# Reading the Interface: A Minibinder Against a DUF317 Domain-Containing Protein

A tryptophan stands out on a β-strand of this target, a broad aromatic surface among small polar neighbors. The target is a DUF317 domain-containing protein, and the binder is a 76-residue minibinder. Every structure and outcome here is a computer prediction; none has been measured in an assay.

Target sequence: MTEHDRAGRQARPPTDPRNSWATWTTQSIISGPGGVTTAEIGPISGDLTVHTTWVDGEARLTVQYTGALDWYTVSGSPVPAPDETTARAIHQAMVNGVKTGRGASAPAPPADA

Starting binder sequence: SSEDDAEIIVKVEEKPGGEKELTFVFRTDLKDAEKFKKGREKFREKMEEKAKDFPQIVEEPMRELDDLLKRLEESQ

Predicted structure:
Amino acid sequence: MTEHDRAGRQARPPTDPRNSWATWTTQSIISGPGGVTTAEIGPISGDLTVHTTWVDGEARLTVQYTGALDWYTVSGSPVPAPDETTARAIHQAMVNGVKTGRGASAPAPPADA
Amino acid sequence: SSEDDAEIIVKVEEKPGGEKELTFVFRTDLKDAEKFKKGREKFREKMEEKAKDFPQIVEEPMRELDDLLKRLEESQ
Repeated sequence: MTEHDRAGRQARPPTDPRNSWATWTTQSIISGPGGVTTAEIGPISGDLTVHTTWVDGEARLTVQYTGALDWYTVSGSPVPAPDETTARAIHQAMVNGVKTGRGASAPAPPADA
Repeated sequence: SSEDDAEIIVKVEEKPGGEKELTFVFRTDLKDAEKFKKGREKFREKMEEKAKDFPQIVEEPMRELDDLLKRLEESQ
């Protein structure tokens, strides 16, 4: 077994999300037709920015018209995410969902969620 | 046991479709509240440098970091 450290030494990723935190923001995504479904105002489309915060074992997804002040909750958020890798995958899936459009909602957690 | 166990990532990437991706990651297995607090201060400084174009994005992550510090102190 190779060490779990990043540089060839064992590094355990945090297993308790209470000690770790991450965000990803992808700005200026051009949505597909039908855009993204939000809890507050229904579908939005156009030039959108997605923000995901991973904390407390959840990925919390919000979306705005790029440059606006208001953020809307992506329908289906929050999504369970036991670790950062899962939350990162959820963010990427949400970005891809925005590009597809068709009223995209928060992605399901990956297979072992 | 040491500061070397905490990792801070702050980066901005331009993606092929023209979108920009901002990444803020604070990884730690630290149980030492003083080291976590120092890491948070450093992370805050890096975030503020990026936040000139993304002010709403910085406020929420900083609030969540404060909450994590508080929980670390309480879960002793």

The tryptophan is target residue W21. In the starting model, binder strand 2 pairs with the target strand holding W21, while binder helix 2 lies across the same area. Around them sit target T23, H51 and T53, the basic residues R88 and K99, and the acidic E84.

Each variant below is compared with the parent sequence, the best design so far, which at first is the starting design. A variant predicted to bind better becomes the new parent. Try to answer each question before reading its result.

## Strand 2 beside W21

The first substitution is F to L at position 26, on binder strand 2. F26 forms a backbone H-bond with target W21, but its side chain has no listed contact. Does F to L weaken or strengthen predicted binding to the target?

Result: Strengthens, and by a large margin in the prediction. L26 keeps the backbone H-bond and its side chain now also rests against W21, although a few contacts elsewhere disappear. A likely reason is that the smaller hydrophobic side chain fits better beside the tryptophan. L26 joins the parent sequence.

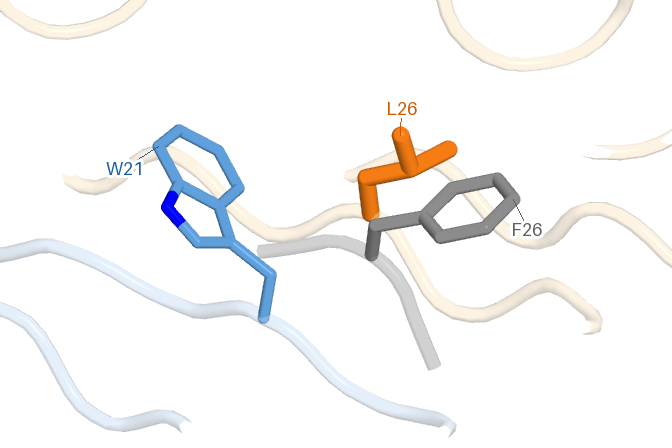
Close-up of F to L at binder position 26, with the old side chain gray, the new one orange and target residue W21 blue. Only one of the repeated predictions is pictured each time, with dashes for its possible hydrogen bonds; a bond that most other predictions lack is treated as absent in the text.

## Helix 2 across the target strands

The next substitution is E to M at position 64, on binder helix 2. E64 forms H-bonds to target H51 and T53 and lies against both. Does predicted binding survive this change intact?

Result: No, it weakens greatly in the model. M64 still touches T53, but both H-bonds and the H51 contact are gone. Methionine's side chain is nonpolar, so it probably cannot satisfy these polar partners as glutamate does. The parent keeps E64.

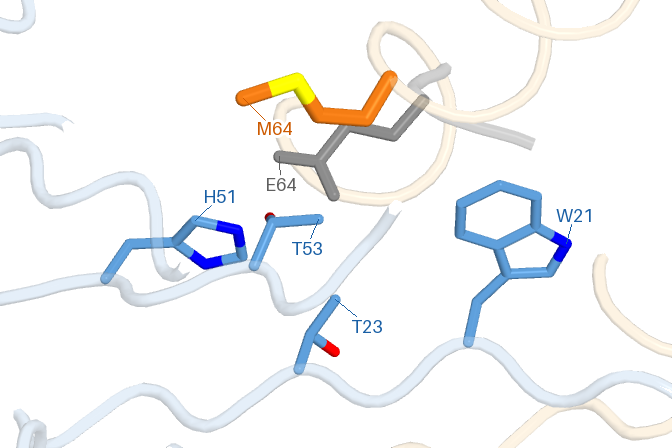
Close-up of E to M at binder position 64, with target residues W21, T23, H51 and T53.

One helical turn earlier, the substitution is E to F at position 60. E60 sits against target W71. Is this likely to be harmful to binding?

Result: No, it is likely neutral, with predicted binding about the same. F60 stays on W71 and adds contact with H51, while binder L30 gains contact with W21. The larger aromatic surface finds more to touch, yet the model shows no clear benefit. The parent keeps E60.

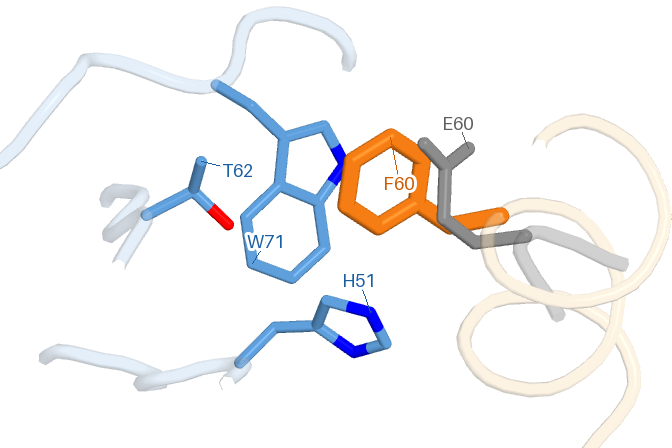
Close-up of E to F at binder position 60, with target residues H51, T62 and W71.

Next door, the substitution is P to N at position 61. P61 lies against target W21 and H51. Does P to N weaken or strengthen predicted binding?

Result: Strengthens, by a plain margin in the prediction. N61 keeps its contact with W21, trades H51 for T23, and forms an H-bond to T23. Binder F54 also gains contact with Q27. The likely reason is polarity: asparagine can bond with the threonine through its side chain, and proline cannot. The parent sequence now carries both L26 and N61.

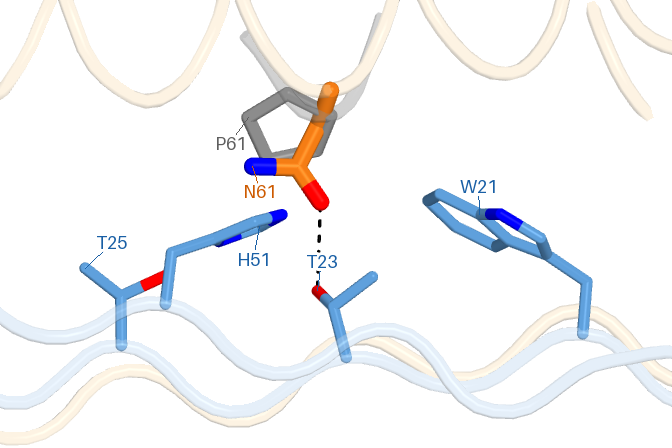
Close-up of P to N at binder position 61, with target residues W21, T23, T25 and H51.

## The acidic position on strand 2

The substitution is E to D at position 21, on binder strand 2. E21 forms H-bonds to target T26 and Q92 and a salt bridge with R88. Does predicted binding survive this shortening intact?

Result: Yes, intact, or about the same in the model. D21 keeps the T26 bond and the R88 salt bridge but loses Q92. Contacts from binder F24 to W21 and V25 to A22 also drop out. The preserved negative charge probably matters more here than the lost length. The parent keeps E21.

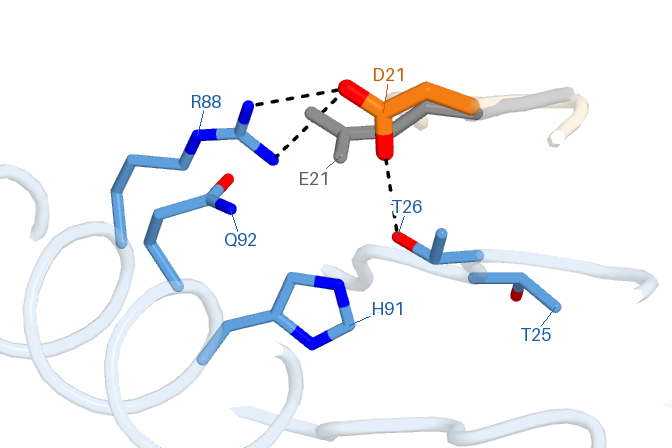
Close-up of E to D at binder position 21, with target residues T25, T26, R88, H91 and Q92.

## Helix 2 and the loop after strand 2

E to F at position 60 returns, now in a parent that carries N61. E60 still sits against target W71. Is the substitution likely to be harmful in this new setting?

Result: No, likely neutral, as predicted binding again stays about the same. F60 touches both W71 and H51. Binder K31 gains a salt bridge with D56, while F24 loses W21 and E64 loses its packing against T53. These shifts may offset one another. The parent keeps E60.

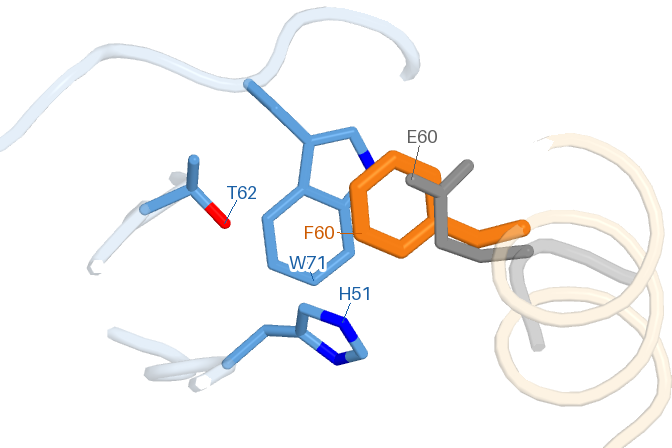
Close-up of E to F at binder position 60, with target residues H51, T62 and W71.

In the loop that follows strand 2, the substitution is L to V at position 30. L30 lies against target N19, S20 and W21. Does L to V weaken or strengthen predicted binding?

Result: Weakens, by a plain margin in the model. V30 has only a marginal contact with N19 and none with S20 or W21. Valine is smaller, so it probably leaves hydrophobic surface uncovered. The parent keeps L30.

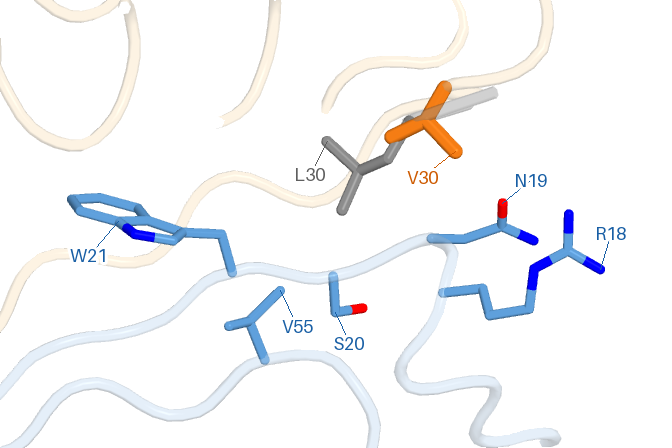
Close-up of L to V at binder position 30, with target residues R18, N19, S20, W21 and V55.

## Along strand 2 and into its loop

The substitution is K to A at position 20, on strand 2. K20 forms a backbone H-bond with target Q27, and its side chain has no listed contact. Does predicted binding survive the loss of this long, charged side chain intact?

Result: Yes, intact, or about the same by prediction. A20 makes the same backbone H-bond, which does not depend on the side chain. Nearby, E19 loses T26, and E21 loses its T26 bond and R88 salt bridge, yet the predicted outcome holds. The parent keeps K20.

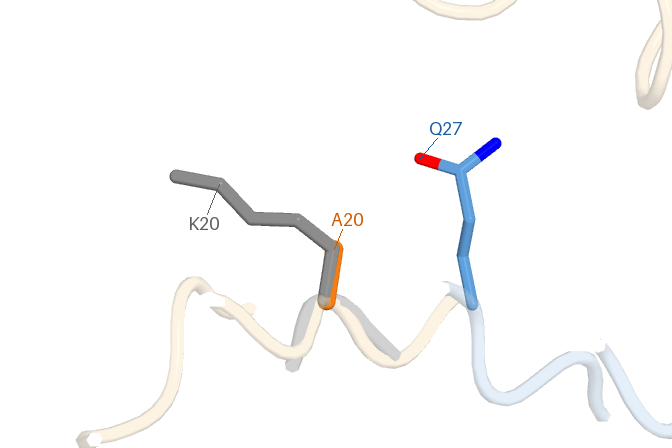
Close-up of K to A at binder position 20, with target residue Q27.

Further along the strand, the substitution is V to I at position 25. V25 lies against target A22. Is V to I likely to be harmful to binding?

Result: No, likely neutral, with predicted binding about the same. The slightly larger I25 keeps A22 and also reaches E84. Elsewhere, the E21 salt bridge with R88 and contacts from F24 and E64 are lost. Since both side chains are hydrophobic, the swap is probably a mild one. The parent keeps V25.

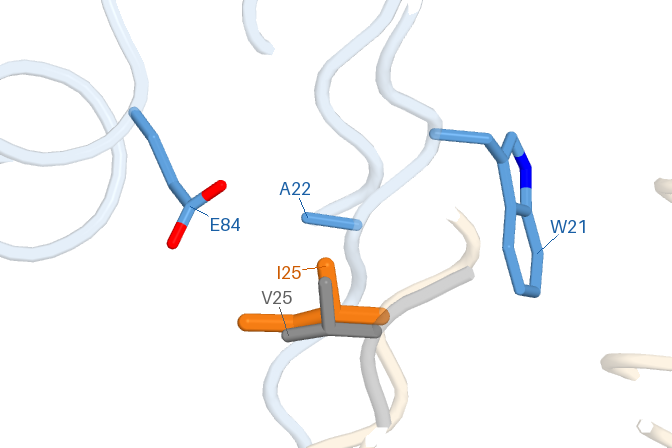
Close-up of V to I at binder position 25, with target residues W21, A22 and E84.

In the loop, the substitution is D to G at position 29. D29 makes only slight contact with target N19. Does D to G weaken or strengthen predicted binding?

Result: Weakens, by a plain margin in the model. G29 has the same slight contact with N19, so position 29's own contacts do not explain the drop. Binder T28 loses its backbone H-bond with N19, which may be part of the cause. E21 also loses its salt bridge with R88, while E64 gains an H-bond to W21. The parent keeps D29.

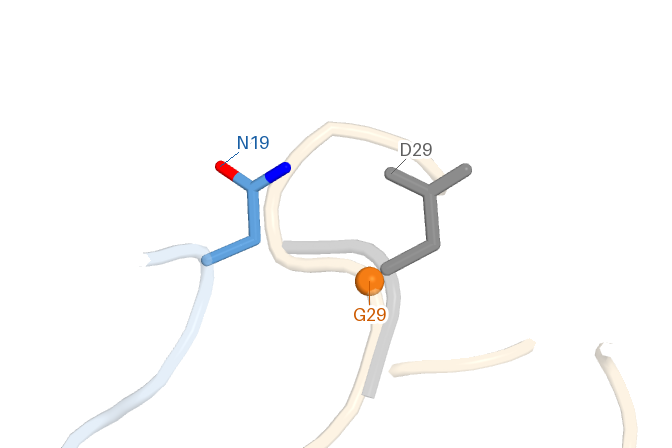
Close-up of D to G at binder position 29, with target residue N19.

Two residues on, the substitution is K to E at position 31. K31 has no steady contact with the target. Does predicted binding survive this reversal of charge intact?

Result: Yes, intact, or about the same in the model. E31 now sits against target R18, and L30 gains a backbone H-bond with R18. Opposite charges may favor the new contact, but no salt bridge is seen and no clear gain is predicted. The parent keeps K31.

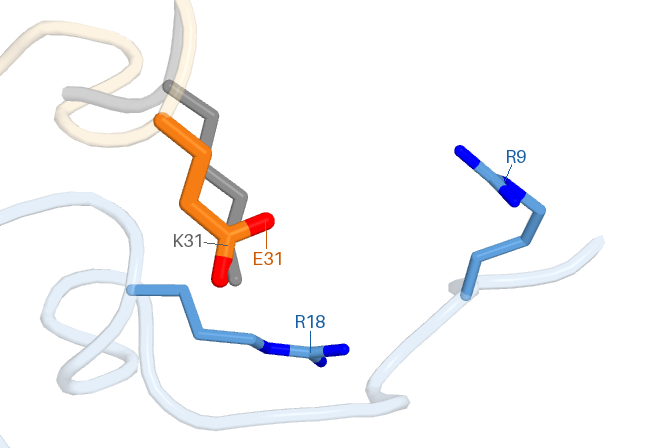
Close-up of K to E at binder position 31, with target residues R9 and R18.

## Strand 2 and both ends of helix 2

Position 20 comes up once more, this time with K to S. K20 offers target Q27 a backbone H-bond. Is a small polar side chain here likely to be harmful to binding?

Result: No, likely neutral, with predicted binding about the same. S20 keeps the backbone H-bond. Binder Q56 gains an H-bond to the backbone of G67, while E21 loses its bond to T26 and F24 loses W21. As the position's contact comes from the backbone, side-chain size and charge probably matter little. The parent keeps K20.

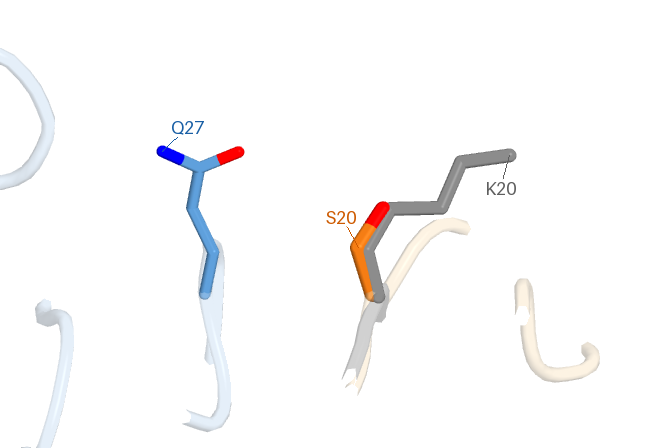
Close-up of K to S at binder position 20, with target residue Q27.

Just before helix 2, the substitution is F to S at position 54. F54 lies against target Q27. Does F to S weaken or strengthen predicted binding?

Result: Neither; the prediction is steady. S54 replaces the aromatic contact with an H-bond to Q27. Binder L22 and I57 gain contacts with Q27 and W71, while E21 loses T26 and R88, and F24 loses W21. A polar partner like Q27 can probably accept either kind of contact. The parent keeps F54.

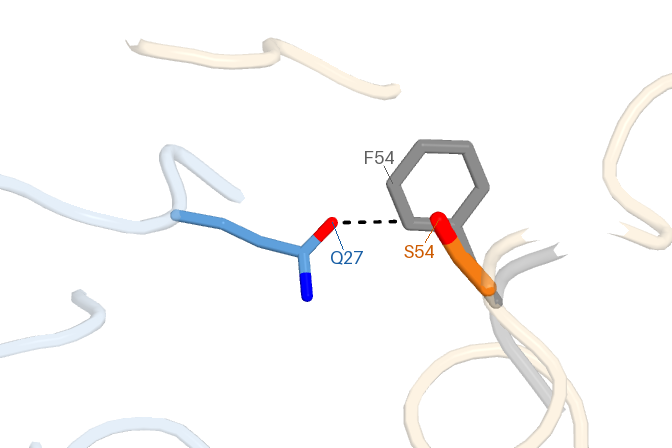
Close-up of F to S at binder position 54, with target residue Q27.

On helix 2, the substitution is L to S at position 65. L65 lies against target W21. Does predicted binding survive intact when this hydrophobic side chain becomes small and polar?

Result: Yes, intact, or about the same by prediction. S65 still touches W21. L30 gains a backbone H-bond with R18 and I57 gains W71, while F24 loses W21. Those gains may compensate for the lost hydrophobic surface. The parent keeps L65.

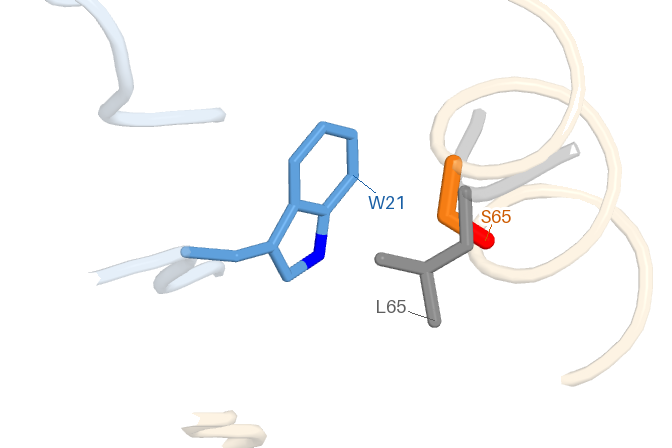
Close-up of L to S at binder position 65, with target residue W21.

Back on strand 2, the substitution is F to Y at position 24. F24 packs against target W21 and forms a backbone H-bond with T23. Is the added hydroxyl likely to be harmful to binding?

Result: Yes, likely harmful, with a large predicted loss. Y24 keeps the backbone H-bond but not the W21 contact, and I57 gains W71. The lost contact cannot be the whole story, because several variants with steady predictions lose it too. The extra polar group may be poorly tolerated at this spot. The parent keeps F24.

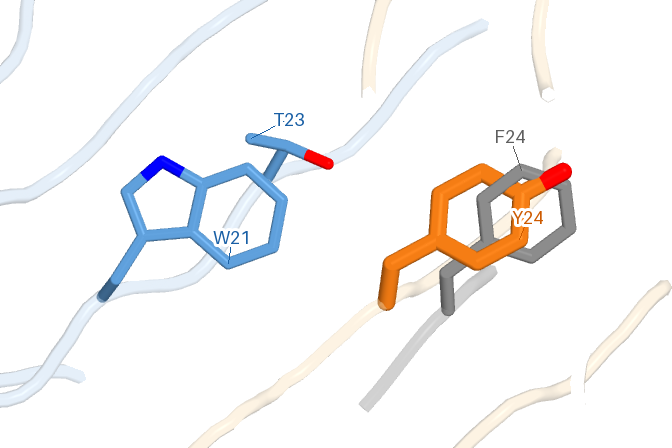
Close-up of F to Y at binder position 24, with target residues W21 and T23.

Near the start of helix 2, the substitution is Q to K at position 56. Q56 lies against target G67 and forms an H-bond to the backbone of A68. Does Q to K weaken or strengthen predicted binding?

Result: Neither; predicted binding is about the same. K56 loses the H-bond and has only a slight contact with G67. That bond is probably not essential to the modelled interface. The parent keeps Q56.

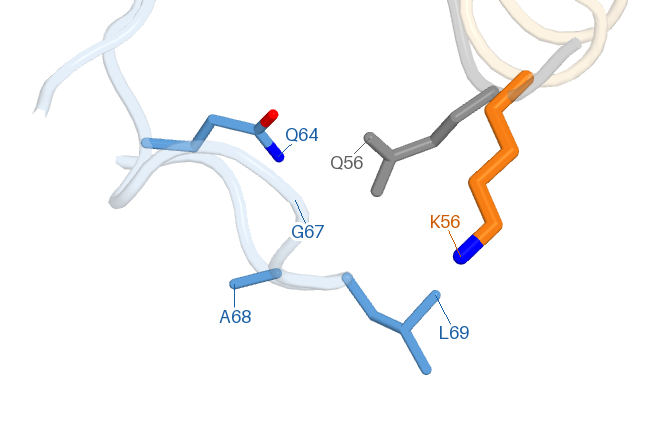
Close-up of Q to K at binder position 56, with target residues Q64, G67, A68 and L69.

## The finished interface

The overall best design is the parent carrying L26 and N61, predicted to bind far better than the starting design.

Final binder sequence: SSEDDAEIIVKVEEKPGGEKELTFVLRTDLKDAEKFKKGREKFREKMEEKAKDFPQIVEENMRELDDLLKRLEESQ

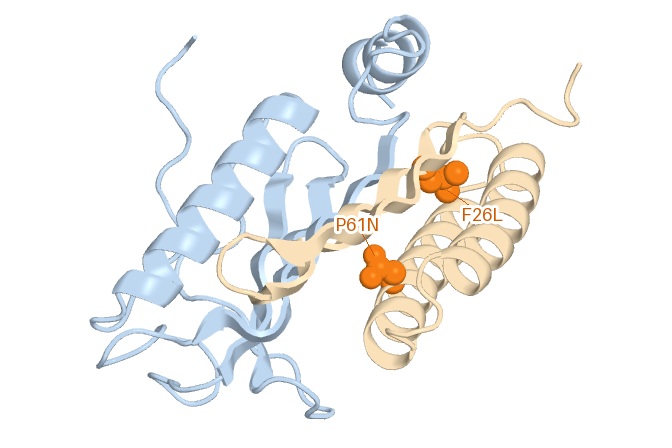
The whole final complex, with the target pale blue, the binder pale orange, and the side chains that differ from the start shown as orange spheres.

## What this target wants from a binder

The predictions favor a binder that surrounds W21 with well-fitted, mostly hydrophobic side chains. Leucine is preferred to phenylalanine at position 26 and to valine at position 30. Position 24 favors phenylalanine, and tyrosine is best avoided there. Position 65 is more forgiving, as serine does about as well as leucine.

Beside that surface, the models reward polar groups that match polar partners. Glutamate at position 64 suits H51 and T53, where methionine does badly, and asparagine at position 61 suits T23 better than proline. Position 21 faces R88 and accepts either acidic residue, though its salt bridge is absent from some variants with steady predictions.

Other positions leave room for choice: 20 accepts lysine, alanine or serine, and the single swaps tried at 25, 31, 54, 56 and 60 change little. In the loop, glycine at position 29 is best avoided, though the reason remains unclear. Each lesson rests on one or two variants per position, so all are leads to test rather than settled rules.